The target is a lipoyl-binding domain-containing protein from Betaproteobacteria.

Target sequence: MHDVTLDPHLWLTLEAGDQARLERWLVSEGDVVHAGELLAQARLVHQTVDIAAPHAGVIESILVAAGERIARGAVLAQIVPL

Starting antibody, numbered sequentially along each chain: VH: QVQLQETGGGLVQPGGSMKISCVTSGFTSKVSLSSWVRQSPGKGLEWVAEILQLGGKVTTYYAPSVKGRFTVSRDDSQNMVYLQMNNLRAEDTGIYYCAQRSLTMPGQFYWGQGTTVTVSS VL: DIVLTQTPLTLPVSPGQRATISCRASQSVKLGSTNYLNWYQQKPGQPPKLLVHAGSNLESGVPARFSGSGSGTDFTLTIHPVEPEDFATYYCQQYLVAPLTFGGGTKLEIK

The predicted pose of the binder on its target:
Amino acid sequence: MHDVTLDPHLWLTLEAGDQARLERWLVSEGDVVHAGELLAQARLVHQTVDIAAPHAGVIESILVAAGERIARGAVLAQIVPL
Amino acid sequence: QVQLQETGGGLVQPGGSMKISCVTSGFTSKVSLSSWVRQSPGKGLEWVAEILQLGGKVTTYYAPSVKGRFTVSRDDSQNMVYLQMNNLRAEDTGIYYCAQRSLTMPGQFYWGQGTTVTVSS
Amino acid sequence: DIVLTQTPLTLPVSPGQRATISCRASQSVKLGSTNYLNWYQQKPGQPPKLLVHAGSNLESGVPARFSGSGSGTDFTLTIHPVEPEDFATYYCQQYLVAPLTFGGGTKLEIK
């Protein structure tokens, strides 16, 4: 099981009260993905940041929906190895 | 094929200054953390300095042993990371590696070959 | 600063045996479900080579005889079976908070 997260260092570019948001998903639960495949995009106040698969496998769950806020350390999705 | 190459090392006297550089190629992530890591002979790895630039905001970090003497910077238009080293001491002698880590692709950690800085009379 | 303590400092083993290297962090390196801890291999005259990221994820091209385990403050790199090319120095490294810190290293030596 591999967790998909935003790197905690991205929050160093944000001020207190700023938010990271899940902008969109490019994949769905049940999709097979490769390591490095673009899964989603997040909006930080200053720019859009790509979210890539940390490992090949199947998207088992999407835990943060498009439009929702991303908390520091939040698990966005989970990938199960084939 | 990501490549990092350090240049600018050499011999310098105590109290002197030196600027070392790291050029990157093939790195596709625009959101990365650039670091300088040094290794003195017979010793382990020591993190020295770190820079993140995103959306016009620059965040830098320094090891206590170099804070106030070293300045890290980057020029994304030239794919360059720099380390300005002032008031050099013998204990600053070592191999200096530049490293880049993607903040969007886990496991995307890249290291250069290193450049040697020798601080000696 | 998060201090990483590796044990042992030197680990003599014979090819074919199991090597176990420990890394203890002074504070948890876990955020959410993710452990922000890497393992590197370094041979003389070379830069460090990433073996394991996020505690347990093998890098592409790293042989399956390497494995990382542990969580929070206690981590282990296991090599089984040890091959002749595995004799090197191994470092753990945390990347949860700046400054990024390294363990002191474990030298894997032929017995």
């Amino acid at each position: 099981m591999h967790d998909v997260t935003l790197d905690p260092h991205l929050w160093l570019t944000l001020e207190a009260g700023d938010q990271a948001r899940l902008e969109r998903w490019l994949v769905s639960e049940g999709d097979v993905v490769h390591a490095g495949e673009l899964l989603a995009q997040a909006r930080l106040v200053h720019q859009t940041v790509d979210i890539a698969a940390p490992h090949a496998g199947v998207i088992e769950s999407i835990l943060v929906a498009a439009g929702e806020r991303i908390a520091r350390g939040a698990v966005l999705a989970q990938i199960v190895p084939l | 094929q990501v490549q990092l190459q350090e240049t600018g090392g050499g011999l310098v006297q105590p109290g002197g200054s030196m600027k070392i550089s790291c050029v990157t190629s093939g790195f596709t992530s625009k959101v990365s953390l650039s670091s300088w890591v040094r290794q003195s002979p017979g010793k382990g790895l020591e993190w020295v300095a770190e820079i993140l630039q995103l959306g016009g905001k620059v965040t830098t970090y320094y090891a206590p042993s170099v804070k106030g003497r070293f300045t890290v910077s980057r020029d994304d238009s030239q794919n360059m990371v720099y380390l300005q080293m002032n008031n050099l001491r013998a204990e600053d002698t070592g191999i200096y590696y530049c490293a880049q880590r993607s903040l969007t692709m886990p496991g995307q950690f890249y290291w250069g070959q290193g450049t040697t800085v020798t601080v000696s009379s | 600063d998060i201090v990483l303590t590796q044990t042992p400092l030197t680990l003599p083993v014979s090819p074919g045996q199991r090597a176990t290297i420990s890394c203890r962090a002074s504070q948890s390196v876990k955020l959410g479900s993710t452990n922000y801890l890497n393992w590197y291999q370094q041979k003389p005259g070379q830069p460090p080579k990433l073996l394991v990221h996020a505690g347990s994820n093998l890098e592409s091209g790293v042989p399956a005889r390497f494995s990382g385990s542990g969580s929070g403050t206690d981590f282990t790199l296991t090599i089984h079976p040890v091959e002749p090319e595995d004799f090197a120095t191994y470092y753990c490294q945390q990347y949860l908070v700046a400054p990024l810190t390294f363990g002191g290293g474990t030298k894997l030596e032929i017995k």

Nothing here was tested at the bench: all structures and all effects on binding are a model's predictions.

The first trial makes light-chain Leu31→Tyr, and the result is level by the score with the starting design, which remains the template, the best design so far. In CDR-L1, the leucine rests against target Pro8, Arg72 and Gly73. Tyrosine trades Arg72 for Thr5 and adds hydrogen bonds to Trp11 and the Gly73 backbone. New hydrogen bonds need not bring a gain, perhaps because the groups involved must give up bonds to water.

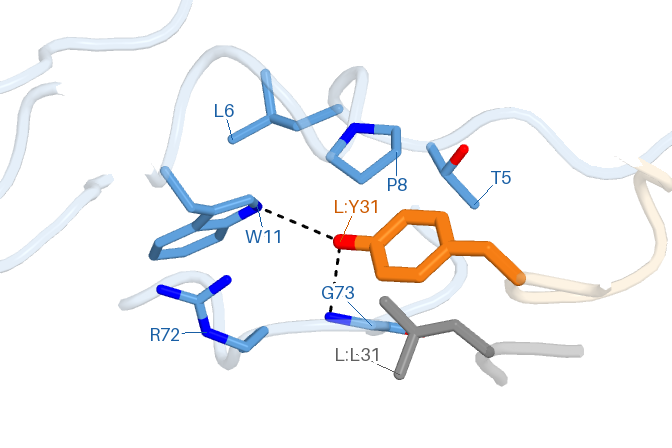
Light-chain Leu31→Tyr near target Thr5, Pro8, Trp11, Arg72 and Gly73, with the old side chain gray, the new one orange and the target blue. Dashes in these pictures mark polar contacts in a single prediction; a bond that most other predictions lack is treated as absent in the text.

Heavy-chain Leu103→Met also ties with the template and is not kept. This CDR-H3 leucine lies against target Asp7, His9 and Leu10, at the start of a short helix. Methionine holds Asp7 and Leu10 but lets go of His9, while heavy-chain Arg101 settles against Asp7 and His9. The site seems to tolerate another flexible hydrophobic side chain of similar size.

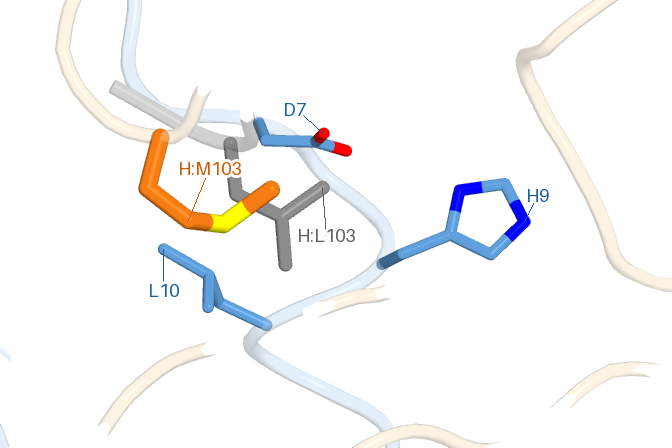
Heavy-chain Leu103→Met beside target Asp7, His9 and Leu10.

Heavy-chain Leu33→Met + light-chain Leu31→Tyr + light-chain Ser60→Gln + light-chain Pro99→Arg is far superior by the score and becomes the template. Met33, in CDR-H1, touches target His9 as the leucine did. Tyr31 again meets Thr5, Pro8 and Gly73, bonding to the Gly73 backbone, while light-chain positions 60 and 99 have no lasting target contact before or after.

Elsewhere, heavy-chain Val31, Leu52 and Leu54 gain contacts with target Gln47, Leu12 and Leu44, respectively, which suggests a snugger fit of the heavy chain. Tyr31 made no difference alone, and no single substitution of the four can be given the credit.

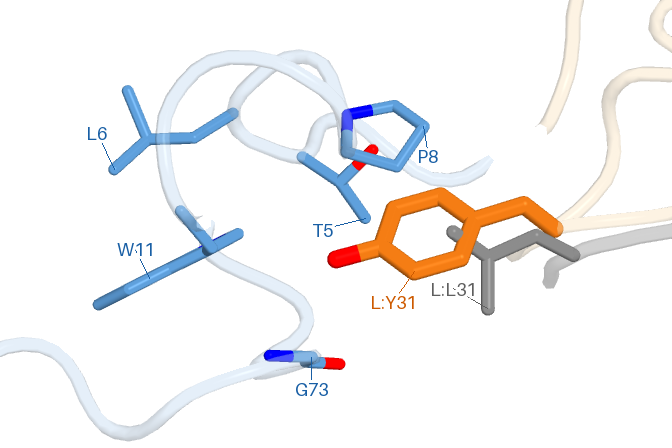
Light-chain Leu31→Tyr near target Thr5, Pro8, Trp11 and Gly73, with the old binder laid onto the new pose.

With heavy-chain Leu52→Pro + heavy-chain Gly55→Ser + light-chain Gly32→Pro + light-chain Leu100→Ile, the design is far inferior by the score. Leu52, in CDR-H2, spans target His9, Leu12 and Thr13 along one face of the helix, whereas proline reaches only Thr13. The other three positions merely graze the target in either form. Heavy-chain Leu54 also loses target Leu44 and Gln47. Reduced coverage of the helix may matter, but so may altered loop shapes, since two prolines arrive and two flexible glycines leave.

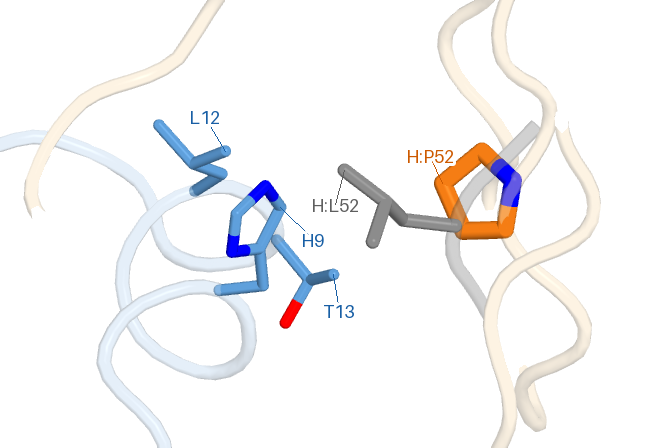
Heavy-chain Leu52→Pro beside target His9, Leu12 and Thr13.

Light-chain Leu96→His is inferior to the template by the score. The CDR-L3 leucine sits against target Pro8, but histidine only brushes Pro8 and His9, and light-chain Ser33 loses touch with target His2. A proline ring offers a nonpolar surface with no side-chain hydrogen-bonding group, so it probably suits leucine better than a polar imidazole.

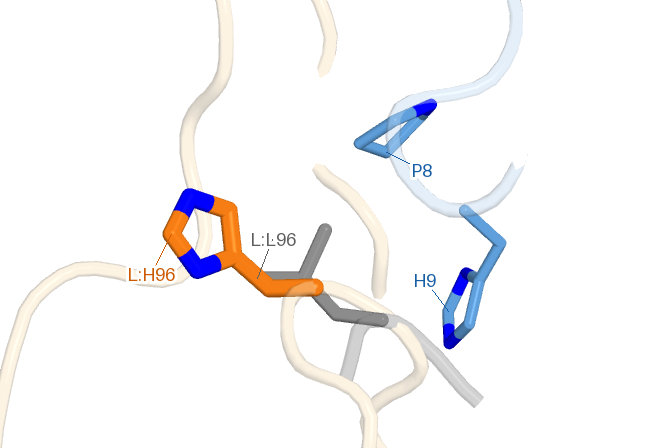
Light-chain Leu96→His next to target Pro8 and His9.

Heavy-chain Lys57→Arg proves superior by the score and is carried forward in the template. Both residues, at this CDR-H2 position, form a hydrogen bond to the backbone of target Thr13 and a salt bridge with Asp18. The contacts alone therefore do not explain the gain. One possibility is that arginine's broad guanidinium group, with its several hydrogen-bond donors, serves the two partners at once with better geometry than lysine's single amino group.

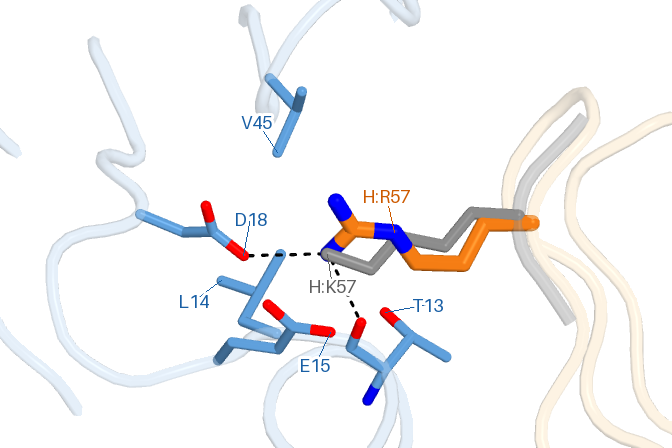
Heavy-chain Lys57→Arg among target Thr13, Leu14, Glu15, Asp18 and Val45.

Heavy-chain Arg57→Pro gives a design that is far inferior by the score. Proline has neither charge nor a hydrogen-bond donor, so both the Thr13 bond and the Asp18 salt bridge vanish, leaving a contact with target His46. Heavy-chain Leu52 also comes away from target Leu12 and Thr13. Hydrogen bonds gained elsewhere, including a backbone pairing of heavy-chain Thr104 with target Ala52, do not compensate. Arginine may help hold its whole loop against the helix.

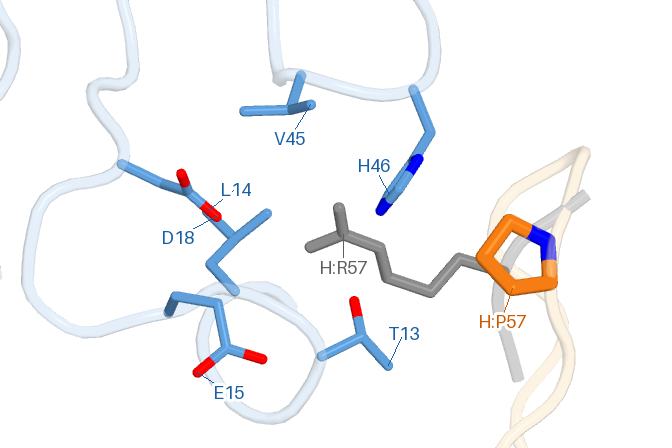
Heavy-chain Arg57→Pro with target Thr13, Glu15, Asp18 and His46.

The combination heavy-chain Leu52→Ile + heavy-chain Gly55→Asn + heavy-chain Pro106→Leu + light-chain Tyr95→Phe is far inferior by the score. Ile52 retains target Leu12 and Thr13 but misses His9, and Leu106 gives up the proline's contact with target Pro54. Asn55 now meets target His46 and Gln47, and the Phe95 backbone bonds to His9, where both positions had only glancing contact before.

The antibody shifts on the target, with heavy-chain Leu103 leaving Asp7 and His9 and heavy-chain Thr104 leaving Asp50. The new contacts thus seem to come at the expense of the CDR-H3 fit, though the responsible substitution cannot be identified.

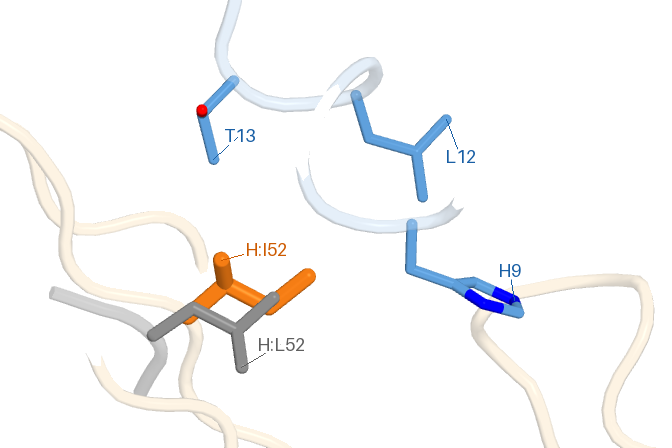
Heavy-chain Leu52→Ile alongside target His9, Leu12 and Thr13.

Far inferior by the score, too, is heavy-chain Lys30→Gln + Leu52→Met + Arg101→Tyr + Pro106→Asp. In CDR-H3, Arg101 forms a salt bridge with target Asp7 and a hydrogen bond to His9. Tyrosine touches both and bonds to Asp7, but offers no positive charge. Met52 misses target Leu12, Asp106 loses Pro54, and position 30 still only skims Gln47. The missing salt bridge is a plausible cause, although it cannot be separated from the lost nonpolar contacts.

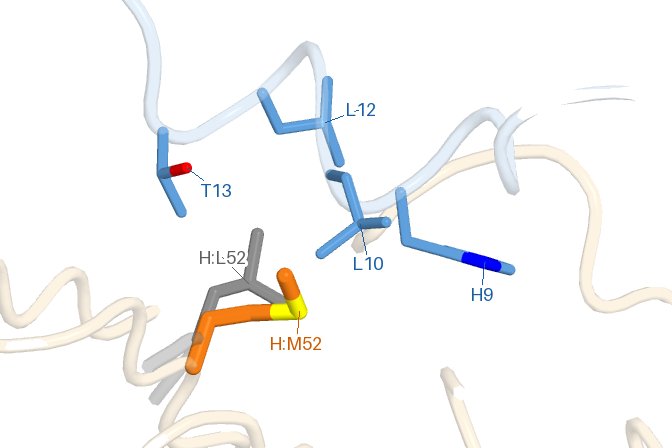
Heavy-chain Leu52→Met near target His9, Leu10, Leu12 and Thr13.

Heavy-chain Lys30→Leu + Leu52→Asn + Arg57→His + Arg101→Phe is far inferior by the score, and the complex cannot be placed reliably enough to describe new contacts. The substitutions remove the arginines that pair with target Asp18 and Asp7, and put a polar amide in place of the leucine covering the helix. Losing these together could leave too little to fix the antibody's orientation.

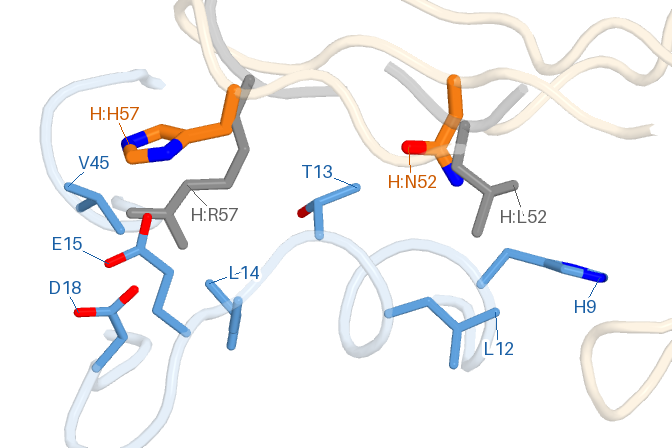
Heavy-chain Arg57→His and Leu52→Asn, with target His9, Leu12, Thr13, Glu15 and Asp18.

For heavy-chain Leu52→Ser + heavy-chain Leu103→Glu + light-chain Tyr36→Ile + light-chain Leu100→Gly, the outcome is far inferior by the score. Small, polar Ser52 scarcely reaches target Thr13. Glu103 abandons Asp7, His9 and Leu10 and only grazes Asp50; a negative charge is probably unwelcome near these two aspartates. Ile36 preserves the tyrosine's contact with target Pro8, and position 100 stays clear of the target. The two lost heavy-chain leucines are the likeliest explanation, though neither is isolated here.

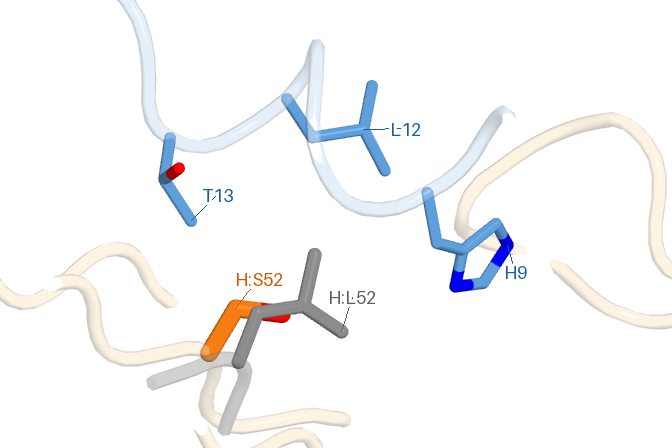
Heavy-chain Leu52→Ser facing target His9, Leu12 and Thr13.

Heavy-chain Arg101→Trp + heavy-chain Leu103→Val + light-chain Ser33→Gly + light-chain Val97→Arg comes out far inferior by the score. Trp101 lies against target His9 but has no link to Asp7, while Val103 keeps the leucine's partners. Gly33 loses the serine's contact with target His2 and its hydrogen bonds to Asp3. Arg97 loses the valine's backbone bond to His9, although light-chain Leu96 picks one up. Polar links disappear on both chains, and the damage may well be shared.

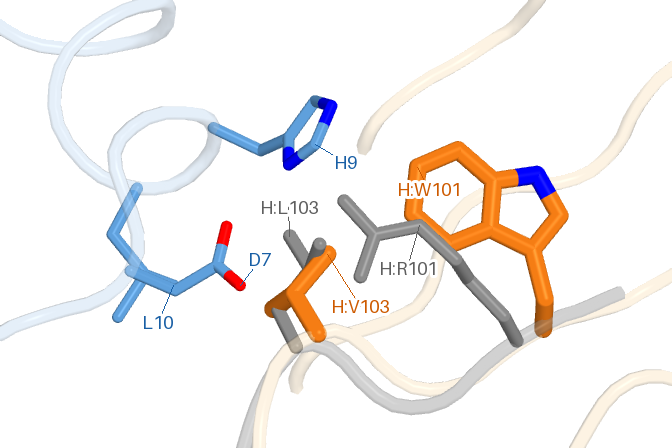
Heavy-chain Leu103→Val and Arg101→Trp beside target Asp7, His9 and Leu10.

On its own, heavy-chain Leu52→Asp is far inferior by the score. Aspartate forms a hydrogen bond to target His9, as does nearby heavy-chain Glu50, but the nonpolar cover over His9, Leu12 and Thr13 is gone. Heavy-chain Leu103 and light-chain Val97 also lose their hold on His9. Stripping water from a carboxylate is costly, and the new bonds apparently do not repay it. This trial shows that position 52 matters in itself; the earlier designs with isoleucine and methionine hint, less directly, that shape counts as well as hydrophobicity.

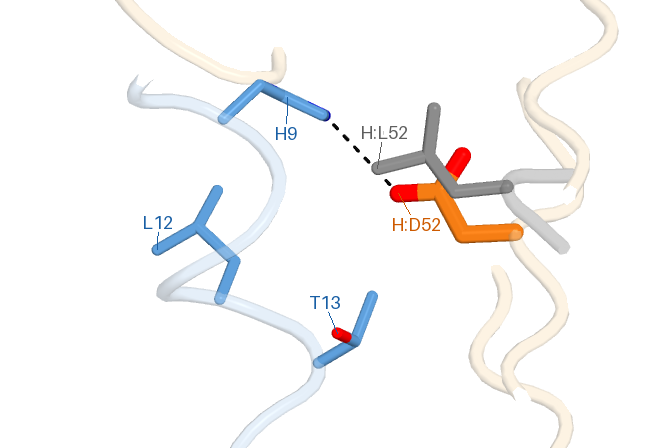
Heavy-chain Leu52→Asp next to target His9, Leu12 and Thr13.

By the score, heavy-chain Leu54→Phe is far inferior to the template. This CDR-H2 leucine bridges target Thr13 in the helix and Leu44 and Gln47 in the strands. Phenylalanine keeps these and adds Leu10 and Val49, which looks like a better fit. However, heavy-chain Val31 loses target Gln47 and Val49, and heavy-chain Thr104 loses Asp50. The larger ring probably crowds out its neighbors, so one residue's gains have to be weighed against the whole interface.

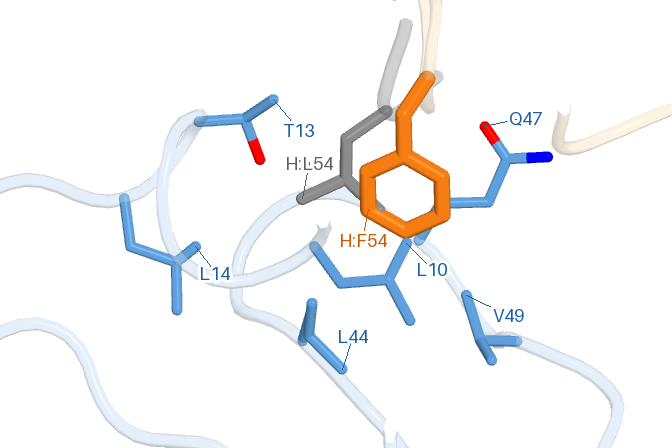
Heavy-chain Leu54→Phe among target Leu10, Thr13, Leu44, Gln47 and Val49.

Heavy-chain Arg101→Lys leaves the design far inferior by the score. Lysine preserves the salt bridge with target Asp7, yet only touches His9 where arginine made a hydrogen bond. Heavy-chain Leu103 also loses Asp7, and light-chain Tyr31 loses Pro8. Positive charge is evidently not enough. The guanidinium group seems to matter because it engages Asp7 and His9 together, which would also fit the poor results of designs with aromatic residues here.

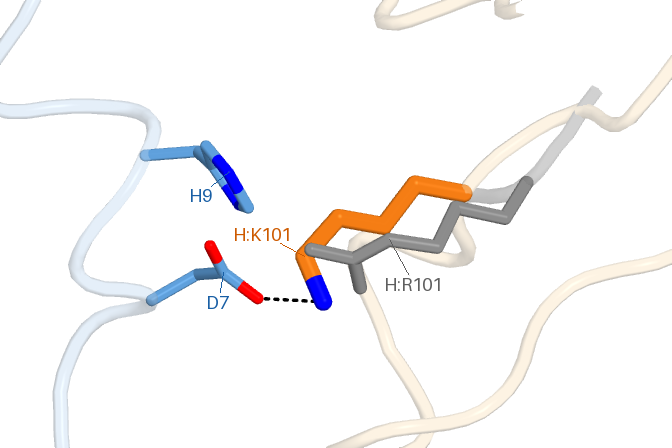
Heavy-chain Arg101→Lys with target Asp7 and His9.

Heavy-chain Val31→Thr + heavy-chain Leu103→Tyr + light-chain Val97→Asn + light-chain Leu100→Ile is far inferior by the score. Thr31 keeps target Val49 but not Gln47. Tyr103 keeps Leu10 and forms a backbone-to-backbone bond with Asp7, but leaves His9. Asn97 retains the backbone bond to His9, and Ile100 newly touches that residue. The binding pose moves, taking heavy-chain Leu54 off target Thr13 and Gln47 and heavy-chain Met105 off Gly36. Tyrosine may be too bulky where methionine was tolerated, but the other substitutions could also contribute.

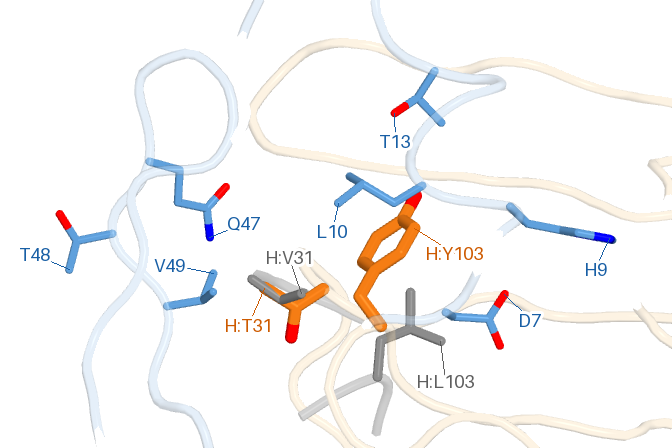
Heavy-chain Leu103→Tyr and Val31→Thr near target Asp7, His9, Leu10, Gln47 and Val49.

With heavy-chain Arg57→Gly, the design is far inferior by the score. Glycine has no side chain to reach target Thr13 or Asp18, and makes no stable target contact. As with proline, heavy-chain Leu52 loses Leu12 and heavy-chain Val31 loses Gln47. A rigid and a flexible replacement fare alike, which points to the missing basic side chain more than to loop stiffness.

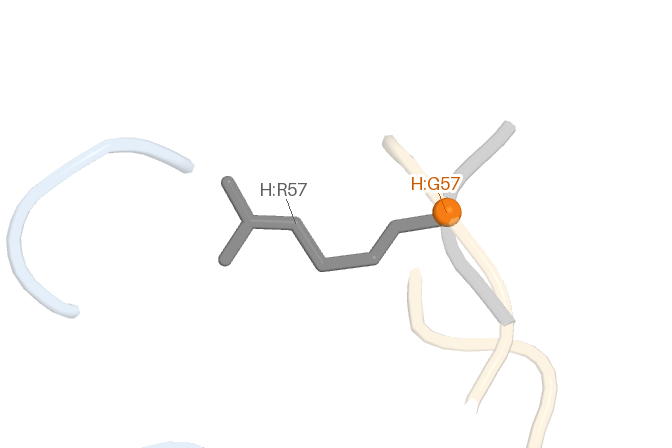
Heavy-chain Arg57→Gly, with the old binder laid onto the new pose and no target residue close enough to be drawn.

The best design overall carries heavy-chain Leu33→Met + heavy-chain Lys57→Arg + light-chain Leu31→Tyr + light-chain Ser60→Gln + light-chain Pro99→Arg. It is far superior to the start by the score, and its interface is predicted with confidence.

Its sequence is: VH: QVQLQETGGGLVQPGGSMKISCVTSGFTSKVSMSSWVRQSPGKGLEWVAEILQLGGRVTTYYAPSVKGRFTVSRDDSQNMVYLQMNNLRAEDTGIYYCAQRSLTMPGQFYWGQGTTVTVSS VL: DIVLTQTPLTLPVSPGQRATISCRASQSVKYGSTNYLNWYQQKPGQPPKLLVHAGSNLEQGVPARFSGSGSGTDFTLTIHPVEPEDFATYYCQQYLVARLTFGGGTKLEIK

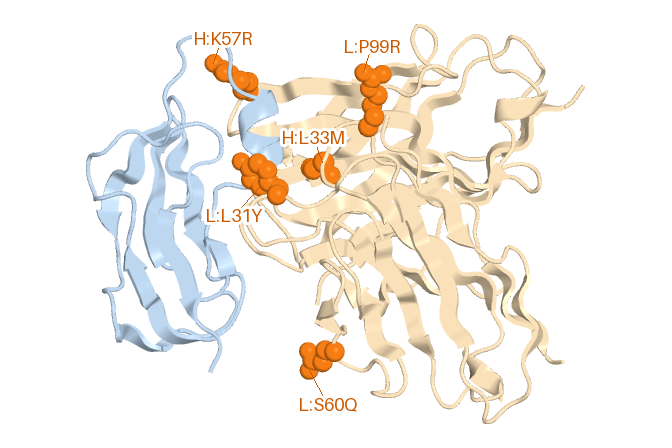
The whole final complex, with the target pale blue, the antibody pale orange and side chains that differ from the start as orange spheres.

The predictions favor a binder that covers the target helix from Pro8 to Thr13 and secures an aspartate on either side. Heavy-chain Arg101 links target Asp7 and His9, while heavy-chain Arg57 links Asp18 and the Thr13 backbone. Arginine is preferred to lysine at both positions, most strongly at 101.

Around these anchors, the predictions favor medium-sized hydrophobic side chains: heavy-chain Leu52 along the helix, heavy-chain Leu54 between helix and strands, leucine or methionine at heavy-chain 103, and light-chain Leu96 on target Pro8. Heavy-chain Met33 and light-chain Tyr31, Gln60 and Arg99 are supported only as a group. The hydrogen bonds from light-chain Ser33 to target Asp3 and from the light-chain Val97 backbone to His9 round out the interface, though neither is tested alone.

For predicted binding, avoid replacing either arginine, putting polar or charged groups at heavy-chain 52 or light-chain 96, and enlarging heavy-chain 54 to phenylalanine. Extra contacts are a poor bargain when they displace those that neighboring residues already make.